# Side chains at the interface of a minibinder and an AbiEii toxin

The target is the bacterial nucleotidyl transferase AbiEii toxin, of a type IV toxin–antitoxin system: MSYQYEQFDTALRLLNGRLAIDDAPNFNLVVCGGTALVATGLVMRATRDVDIVALADDDGDLIDPAPLPNALERAALEVAEDLGLPEDWLNNGPSSGEGGLFRLGLPDGFAERLSWKRFGEKLTVAFISRIDQVHFKLYAAVDQFGSYHATDLQALDPTDEELLRAVAWSRRHDPSTGYLESVKMFFREFGYERLVERI

The starting design is a helical minibinder of 89 residues: GPRLDPAIVRRLERLVRRFIRTDGEEVDLEEVEAVLQELKAQAPEEDRELYREAIDIVRELRRGPTPETTRRARRDLRAVPEVAKRASQ

Co-folded model of the target and the binder:
Amino acid sequence: MSYQYEQFDTALRLLNGRLAIDDAPNFNLVVCGGTALVATGLVMRATRDVDIVALADDDGDLIDPAPLPNALERAALEVAEDLGLPEDWLNNGPSSGEGGLFRLGLPDGFAERLSWKRFGEKLTVAFISRIDQVHFKLYAAVDQFGSYHATDLQALDPTDEELLRAVAWSRRHDPSTGYLESVKMFFREFGYERLVERI
Amino acid sequence: GPRLDPAIVRRLERLVRRFIRTDGEEVDLEEVEAVLQELKAQAPEEDRELYREAIDIVRELRRGPTPETTRRARRDLRAVPEVAKRASQ
Repeated sequence: MSYQYEQFDTALRLLNGRLAIDDAPNFNLVVCGGTALVATGLVMRATRDVDIVALADDDGDLIDPAPLPNALERAALEVAEDLGLPEDWLNNGPSSGEGGLFRLGLPDGFAERLSWKRFGEKLTVAFISRIDQVHFKLYAAVDQFGSYHATDLQALDPTDEELLRAVAWSRRHDPSTGYLESVKMFFREFGYERLVERI
Repeated sequence: GPRLDPAIVRRLERLVRRFIRTDGEEVDLEEVEAVLQELKAQAPEEDRELYREAIDIVRELRRGPTPETTRRARRDLRAVPEVAKRASQ
């Protein structure tokens, strides 16, 4: 495991300990973003932000993470204080609000592709797969043109078929002609012009 | 074939750039709609749906913006000047 892996591993193990002290329920977190990329070995960078796209029950059924359970939020704040992290280091930003990923609908087969890791008695975390990161990074890169999401998407080294599947998924949630043209504009600018004719 | 007036396309580019930069706060939405209507009237048939959609979202914003409609408008309007530029060449 890389040095960066140990940094968020420490925060999550401390979170488990705080949940145990508080006699909190067990939590299963589904995590995306930079932490999922580091945890699955796809990028090498320091990160301690944990971006929750879903919660899960003990059967693996996904649950809307908005709002986060109070016990989880309280424990996360104590970890933040102890480690000098921002108060929102553990957040549901990817799925908060009306345009959140959970309510938009997750890609087909999402739950089956998760990589689960136990951090103790109270905390288990699933990291989303590379293929699902491609979906989320494509959508984010088109939404936030010129942002770091395009660099992250390129680092995932997606195949043409993976990109086309991600476009199809995103178009189910935004079927407008304007969105389609924005995807084409992204493809032309970021080295995927060969795909413009296929969408 | 029909070509769009480059001056009107440049005006759209300015308006959309300002819309995106300010989340619609510092742009005249009535002017945006009027420019889109003028472009739609001259546009190739294959592009008319794009302009219709853009006009519809701008009208929705004029009636009362929400964070979601503003985000959708920003996303959907971004490509419109590029489509217009291709049709003006």

The binder's third and fourth helices face a patch of target helices and loops that includes the acidic Asp143, Asp174 and Glu181, the polar Ser176 and Thr177, and the nonpolar Phe145 and Met185. Every structure and binding outcome here comes from computation, not measurement. Each trial alters the current lead, the best design so far, which at first is the starting design.

## Trial 1: D76S

With D76S in helix 4, is binding tightened or loosened? Seemingly neither, in the prediction, so the current lead stays.

The binder's Asp76 hydrogen-bonds to the target's Ser176 but sits near the like charge of its Asp174. Serine gives up both, which may roughly cancel. Meanwhile the binder's Arg74 gains a salt bridge to the target's Asp143, and binder Arg78 a hydrogen bond to the backbone of target Val142.

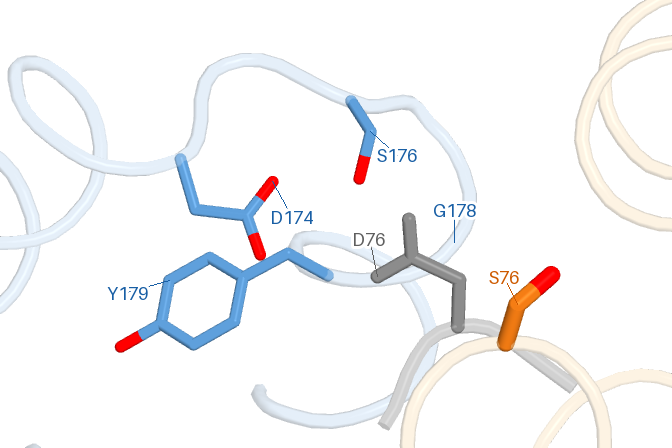
D76S beside target Asp174, Ser176, Gly178 and Tyr179, with the old side chain gray, the new one orange and target residues blue. Throughout, dashed lines are the polar contacts of just the one model drawn; some don't hold up in repeat predictions, and the text doesn't count them.

## Trial 2: R78K

If the current lead acquires R78K, which way does predicted binding move? Downward, most likely, and the substitution is dropped.

The binder's Arg78, in helix 4, lies against the target's Phe145 and Met185. With lysine, the model cannot place the binder reliably. Charge is conserved, so arginine's length and flat guanidinium group may be what suits these nonpolar neighbours.

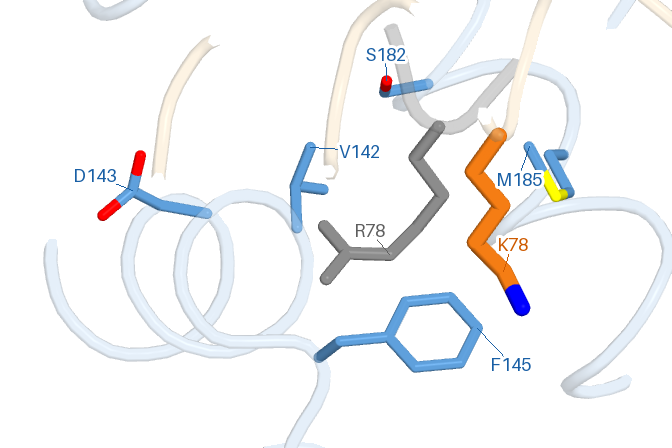
R78K with target Val142, Asp143, Phe145, Ser182 and Met185.

## Trial 3: R75L and V83A

Is the variant with R75L and V83A worth synthesizing for tighter binding? No, it is predicted to bind far worse.

Both positions lie in helix 4. The binder's Arg75 forms salt bridges with the target's Asp143 and Asp174, rests against Tyr179 and makes a backbone hydrogen bond to Ser182. Binder Val83 touches target Glu181. Leucine removes a charge, alanine trims a contact, and no dependable pose remains. This trial cannot separate their effects.

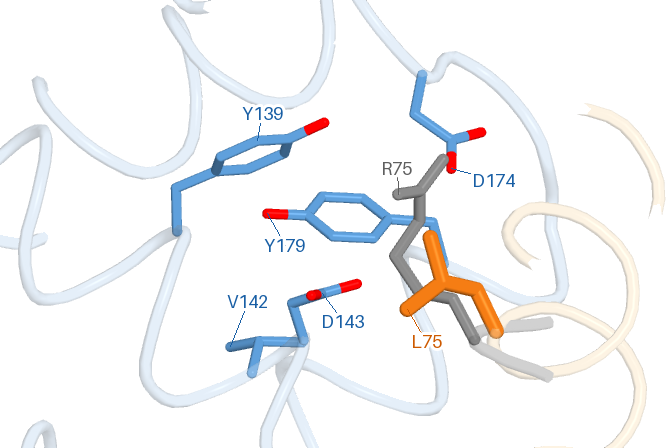
R75L, laid onto the earlier design's pose, with target Asp143, Asp174 and Tyr179.

## Trial 4: R75K

Would you expect R75K to destabilise the complex? Yes, the predicted loss is large.

Lysine keeps the binder's positive charge, yet the docking becomes uncertain. Arginine spreads several hydrogen-bond donors across a broad tip, and lysine's single amine probably cannot serve the target's aspartates as well.

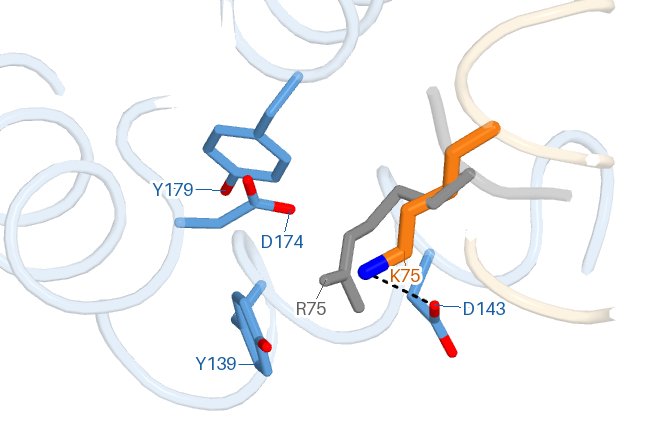
R75K with target Tyr139, Asp143, Asp174 and Tyr179.

## Trial 5: E30D and E82Y

Do E30D and E82Y together tighten or loosen binding? They tighten it, by the look of the prediction, and this variant becomes the current lead.

Binder position 30, in helix 2, has no lasting target contact with either acid. In helix 4, Glu82 only grazes the target's Met185, whereas Tyr82 lies against Met185 and Glu189 and hydrogen-bonds to the latter. Binder Glu68 also comes to touch target Glu98. A ring with a hydroxyl suits this partly nonpolar, partly acidic spot, although neither substitution is tested alone.

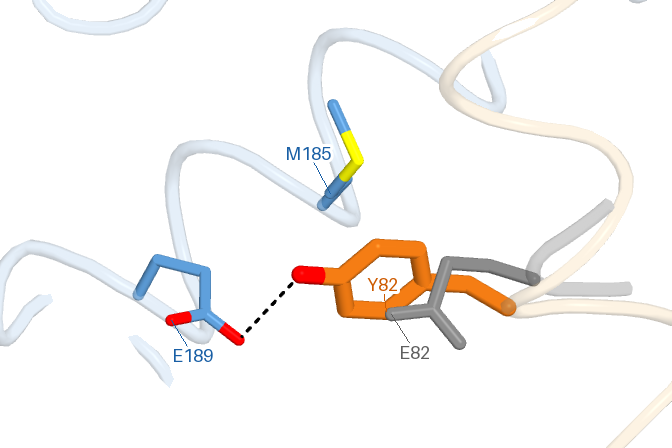
E82Y with target Met185 and Glu189.

## Trial 6: R75H

Should the current lead acquire R75H, where does binding go? Sharply downward, the model suggests.

In this design the binder's Arg75 pairs with the target's Asp174 and leans on its Tyr179 and Ser182. Histidine yields no trustworthy pose. Being shorter and mostly uncharged, it presumably cannot sustain the salt bridge.

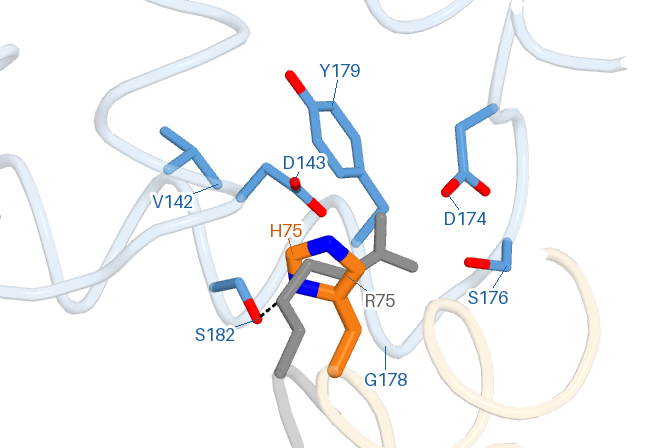
R75H with target Asp143, Asp174, Tyr179 and Ser182.

## Trial 7: E53K and R86N

Would a variant carrying E53K and R86N be worth making? No, its computed binding is much weaker.

The binder's Glu53, in helix 3, nestles against the target's Ser176 and Thr177, hydrogen-bonding to Thr177 and to the backbone there and at Gly178. Binder Arg86, in helix 4, forms a salt bridge with target Glu181 but lies near the positive Arg188. The variant has no settled placement. Lysine cannot accept hydrogen bonds as a carboxylate does, a plausible cause, but asparagine also removes a charge.

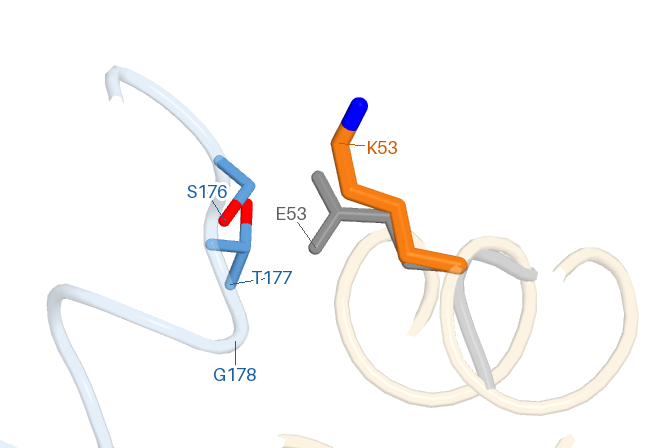
E53K, laid onto the earlier design's pose, with target Ser176, Thr177 and Gly178.

## Trial 8: R86Y

Is R86Y expected to destabilise the complex? No, stability likely stays the same, and the current lead is retained.

Tyrosine makes no persistent target contact, so the attraction to the target's Glu181 and the repulsion from its Arg188 vanish together. Binder Tyr82 now touches that arginine. The binder's Arg86 thus looks dispensable, which casts suspicion on E53K in the previous trial.

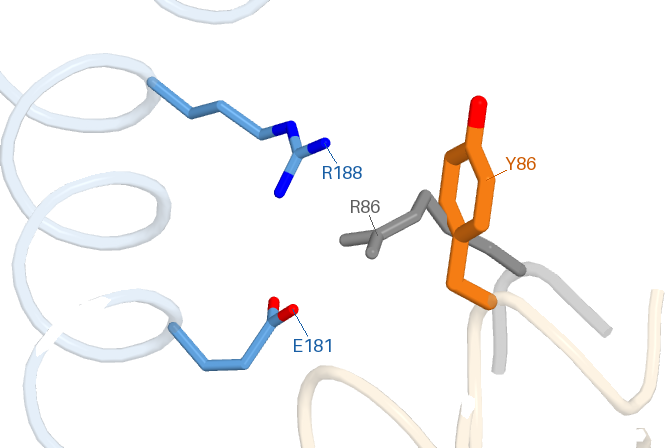
R86Y with target Glu181 and Arg188.

## Trial 9: R17E

With R17E, is binding tightened or loosened? Tightened, according to the model, and the substitution is carried forward.

Binder position 17 is in helix 1 and holds no contact with the target before or after the charge reversal. Elsewhere, binder Glu49 settles against target Thr177. The effect appears indirect, and the contacts do not reveal how it arises.

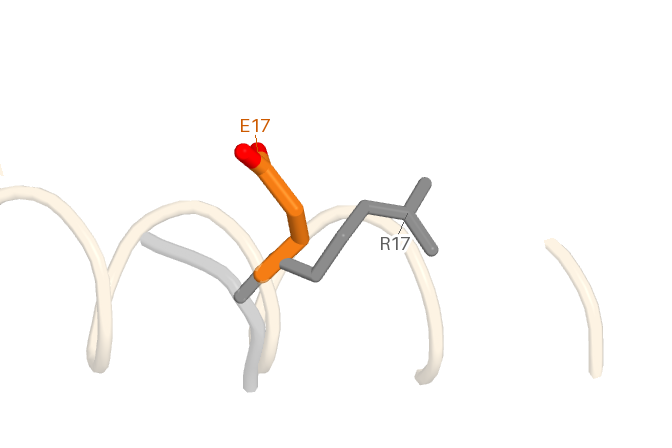
R17E, with no target residue close enough to draw.

## Trial 10: E53P and A79S

Suppose the current lead acquires E53P and A79S: which direction does binding take? Most likely steeply downward, in the prediction.

Proline removes the carboxylate with which the binder's Glu53 grips the target backbone at Thr177 and Gly178, and it may distort helix 3. Serine adds a hydroxyl in helix 4, where binder Ala79 fits against target Glu181. The model finds no convincing arrangement, and either substitution could contribute.

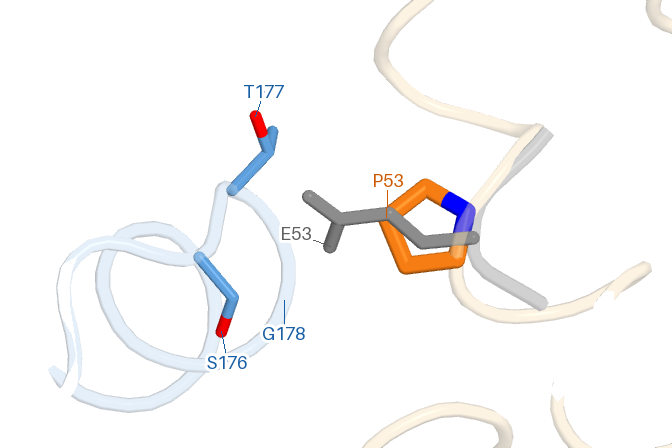
E53P, laid onto the earlier design's pose, with target Ser176, Thr177 and Gly178.

## Trial 11: R75K and R86N

If tighter binding is the goal, do R75K and R86N merit synthesis? No, the pair is expected to bind far worse.

Here the binder's Arg75 bridges the target's Asp143 and Asp174, while binder Arg86 pairs with target Glu181. With both replaced, the pose is unreliable. R75K alone caused a large predicted loss earlier, so it is probably enough to explain this one.

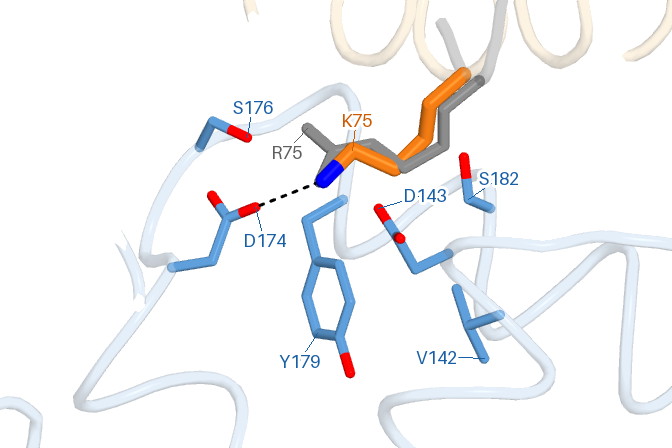
R75K with target Asp143, Asp174, Tyr179 and Ser182.

## Trial 12: E49Q

Would you expect E49Q to destabilise the complex? Yes, the modelled complex is less stable, and glutamate stays.

The binder's Glu49, in helix 3, rests on the target's Thr177, which glutamine merely brushes. The amide is similar in size but uncharged. The thinner contact may matter, though it is modest evidence for a cause.

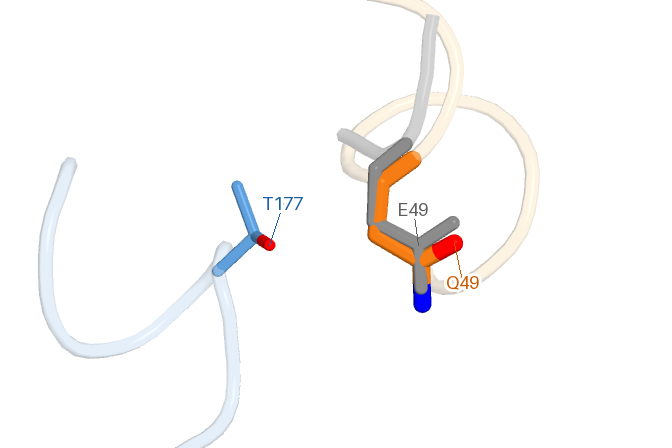
E49Q with target Thr177.

## Trial 13: P81N

Does P81N tighten binding or loosen it? The prediction is tighter binding, making this variant the current lead.

Neither residue at binder position 81 engages the target. Binder Arg86 gains contact with target Arg188, while binder Asp76 loses contact with target Gly178. Replacing proline restores a backbone hydrogen-bond donor in helix 4 and might adjust the helix favorably, but the contacts alone do not explain the gain.

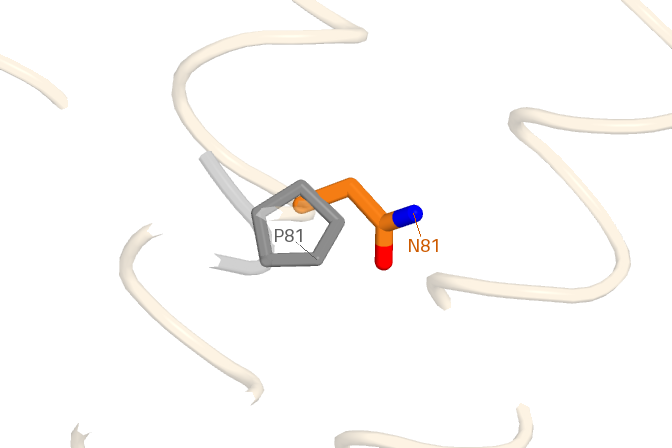
P81N, with no target residue near enough to show.

## Trial 14: E49A and R75Y

If E49A and R75Y enter the current lead, how does binding move? Far downward, by the computed result.

Alanine shortens the binder side chain that touches the target's Thr177. Tyrosine offers bulk at binder position 75 but no charge to pair with target Asp174. No credible pose emerges. The earlier Arg75 variants make R75Y the likelier cause, without clearing E49A.

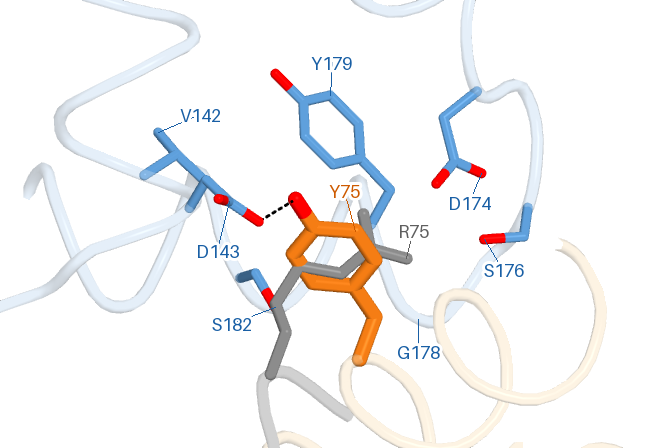
R75Y with target Asp143, Asp174, Tyr179 and Ser182.

## Trial 15: E49Q

Is E49Q worth synthesizing now that the binder carries Asn81? Probably not; predicted binding looks unchanged, and the substitution is left out.

Once more glutamine only skims the target's Thr177, where glutamate sits against it. The same thinning of contact accompanied a loss in trial 12, so any preference for binder Glu49 seems weak or dependent on the surrounding design.

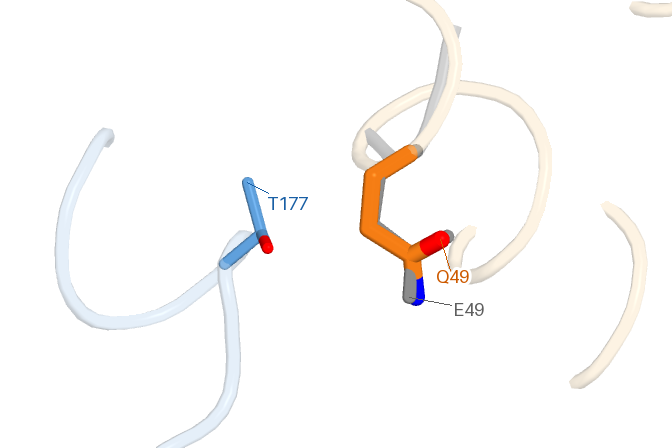
E49Q beside target Thr177.

## Trial 16: E60A and L61F

Should E60A and L61F destabilise the complex? No, its computed stability is about the same, and neither is kept.

These neighbours in the binder's helix 3 make no steady contact with the target in either form. Removing a charge and enlarging a hydrophobic side chain here apparently matter little to the interface.

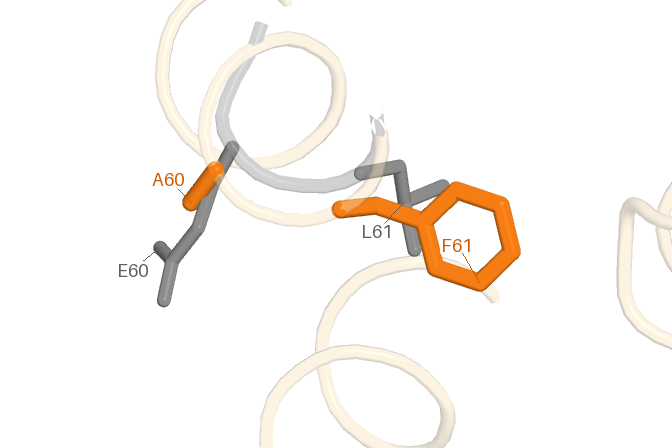
E60A and L61F, with no target residue close enough to draw.

## Trial 17: R71Y

With R71Y, is binding tightened or loosened? Greatly loosened, by the look of the model.

The binder's Arg71, in helix 4, lies against the target's Asp143 and forms a salt bridge with it. Tyrosine still touches that aspartate and hydrogen-bonds to it, but is neutral. The loss despite continued contact suggests that positive charge is what counts here.

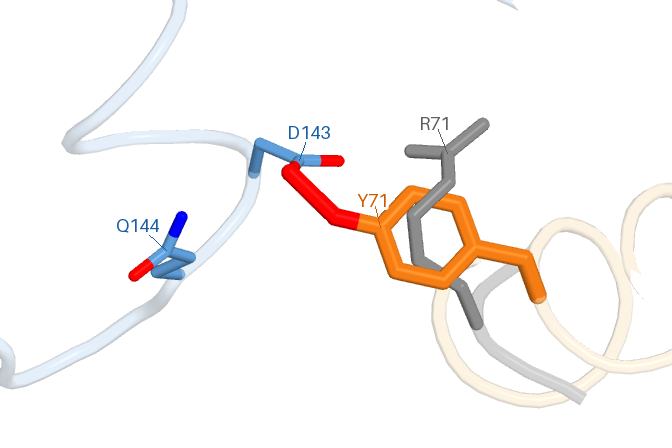
R71Y with target Asp143 and Gln144.

## Trial 18: V16A and R62E

Were the current lead to acquire V16A and R62E, where would binding move? Probably nowhere; the prediction stays flat, and the pair is not adopted.

Binder positions 16, in helix 1, and 62, in helix 3, do not engage the target before or after. Unlike trial 9, this charge reversal away from the interface comes with no gain, so added negative charge is no general recipe.

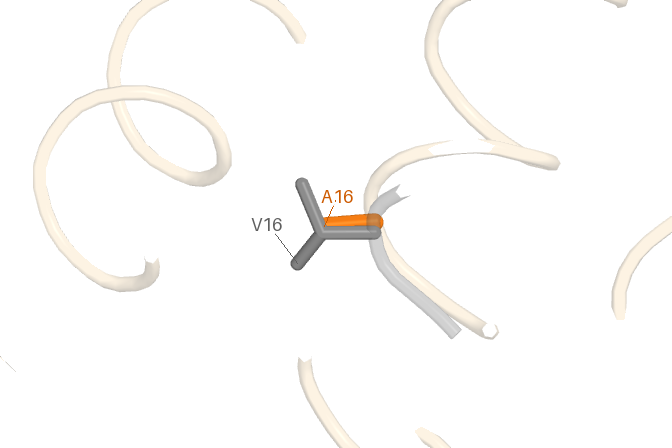
V16A, with no target residue near enough to show.

## What this target wants from a binder

The best design overall comes from trial 13 and carries R17E, E30D, P81N and E82Y: GPRLDPAIVRRLERLVERFIRTDGEEVDLDEVEAVLQELKAQAPEEDRELYREAIDIVRELRRGPTPETTRRARRDLRAVNYVAKRASQ

Its modelled interface is confident, and its predicted binding is far better than at the start.

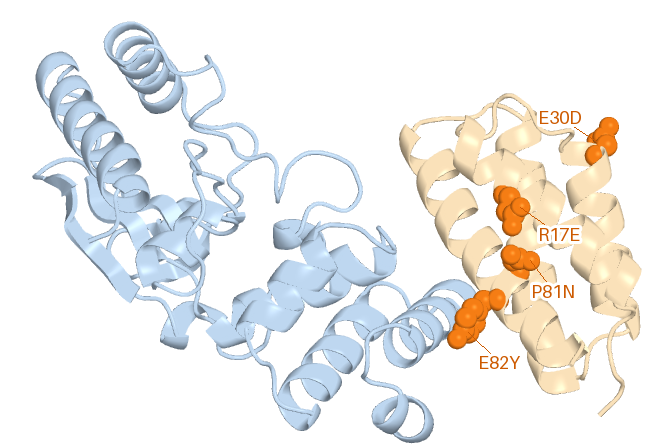
The final complex, with the target pale blue, the binder pale orange and side chains that differ from the start as orange spheres.

The predictions favor arginines along the binder's helix 4: Arg71 paired with the target's Asp143, Arg75 paired with its Asp174 beside Tyr179 and Ser182, and Arg78 against its Phe145 and Met185. Binder Tyr82 extends this face to the target's Met185, Arg188 and Glu189. In helix 3, they favor a hydrogen-bond acceptor, Glu53, facing the target backbone at Thr177 and Gly178, with Glu49 and Leu50 alongside. The evidence for positions 53 and 82 comes only from paired substitutions.

Binder positions 76 and 86, each near a like charge, tolerate the single replacements tried, while Glu17 and Asn81 appear to help indirectly. The predictions argue against losing the charge at 71, giving up the carboxylate at 53, or replacing arginine at 75 or 78, even with lysine.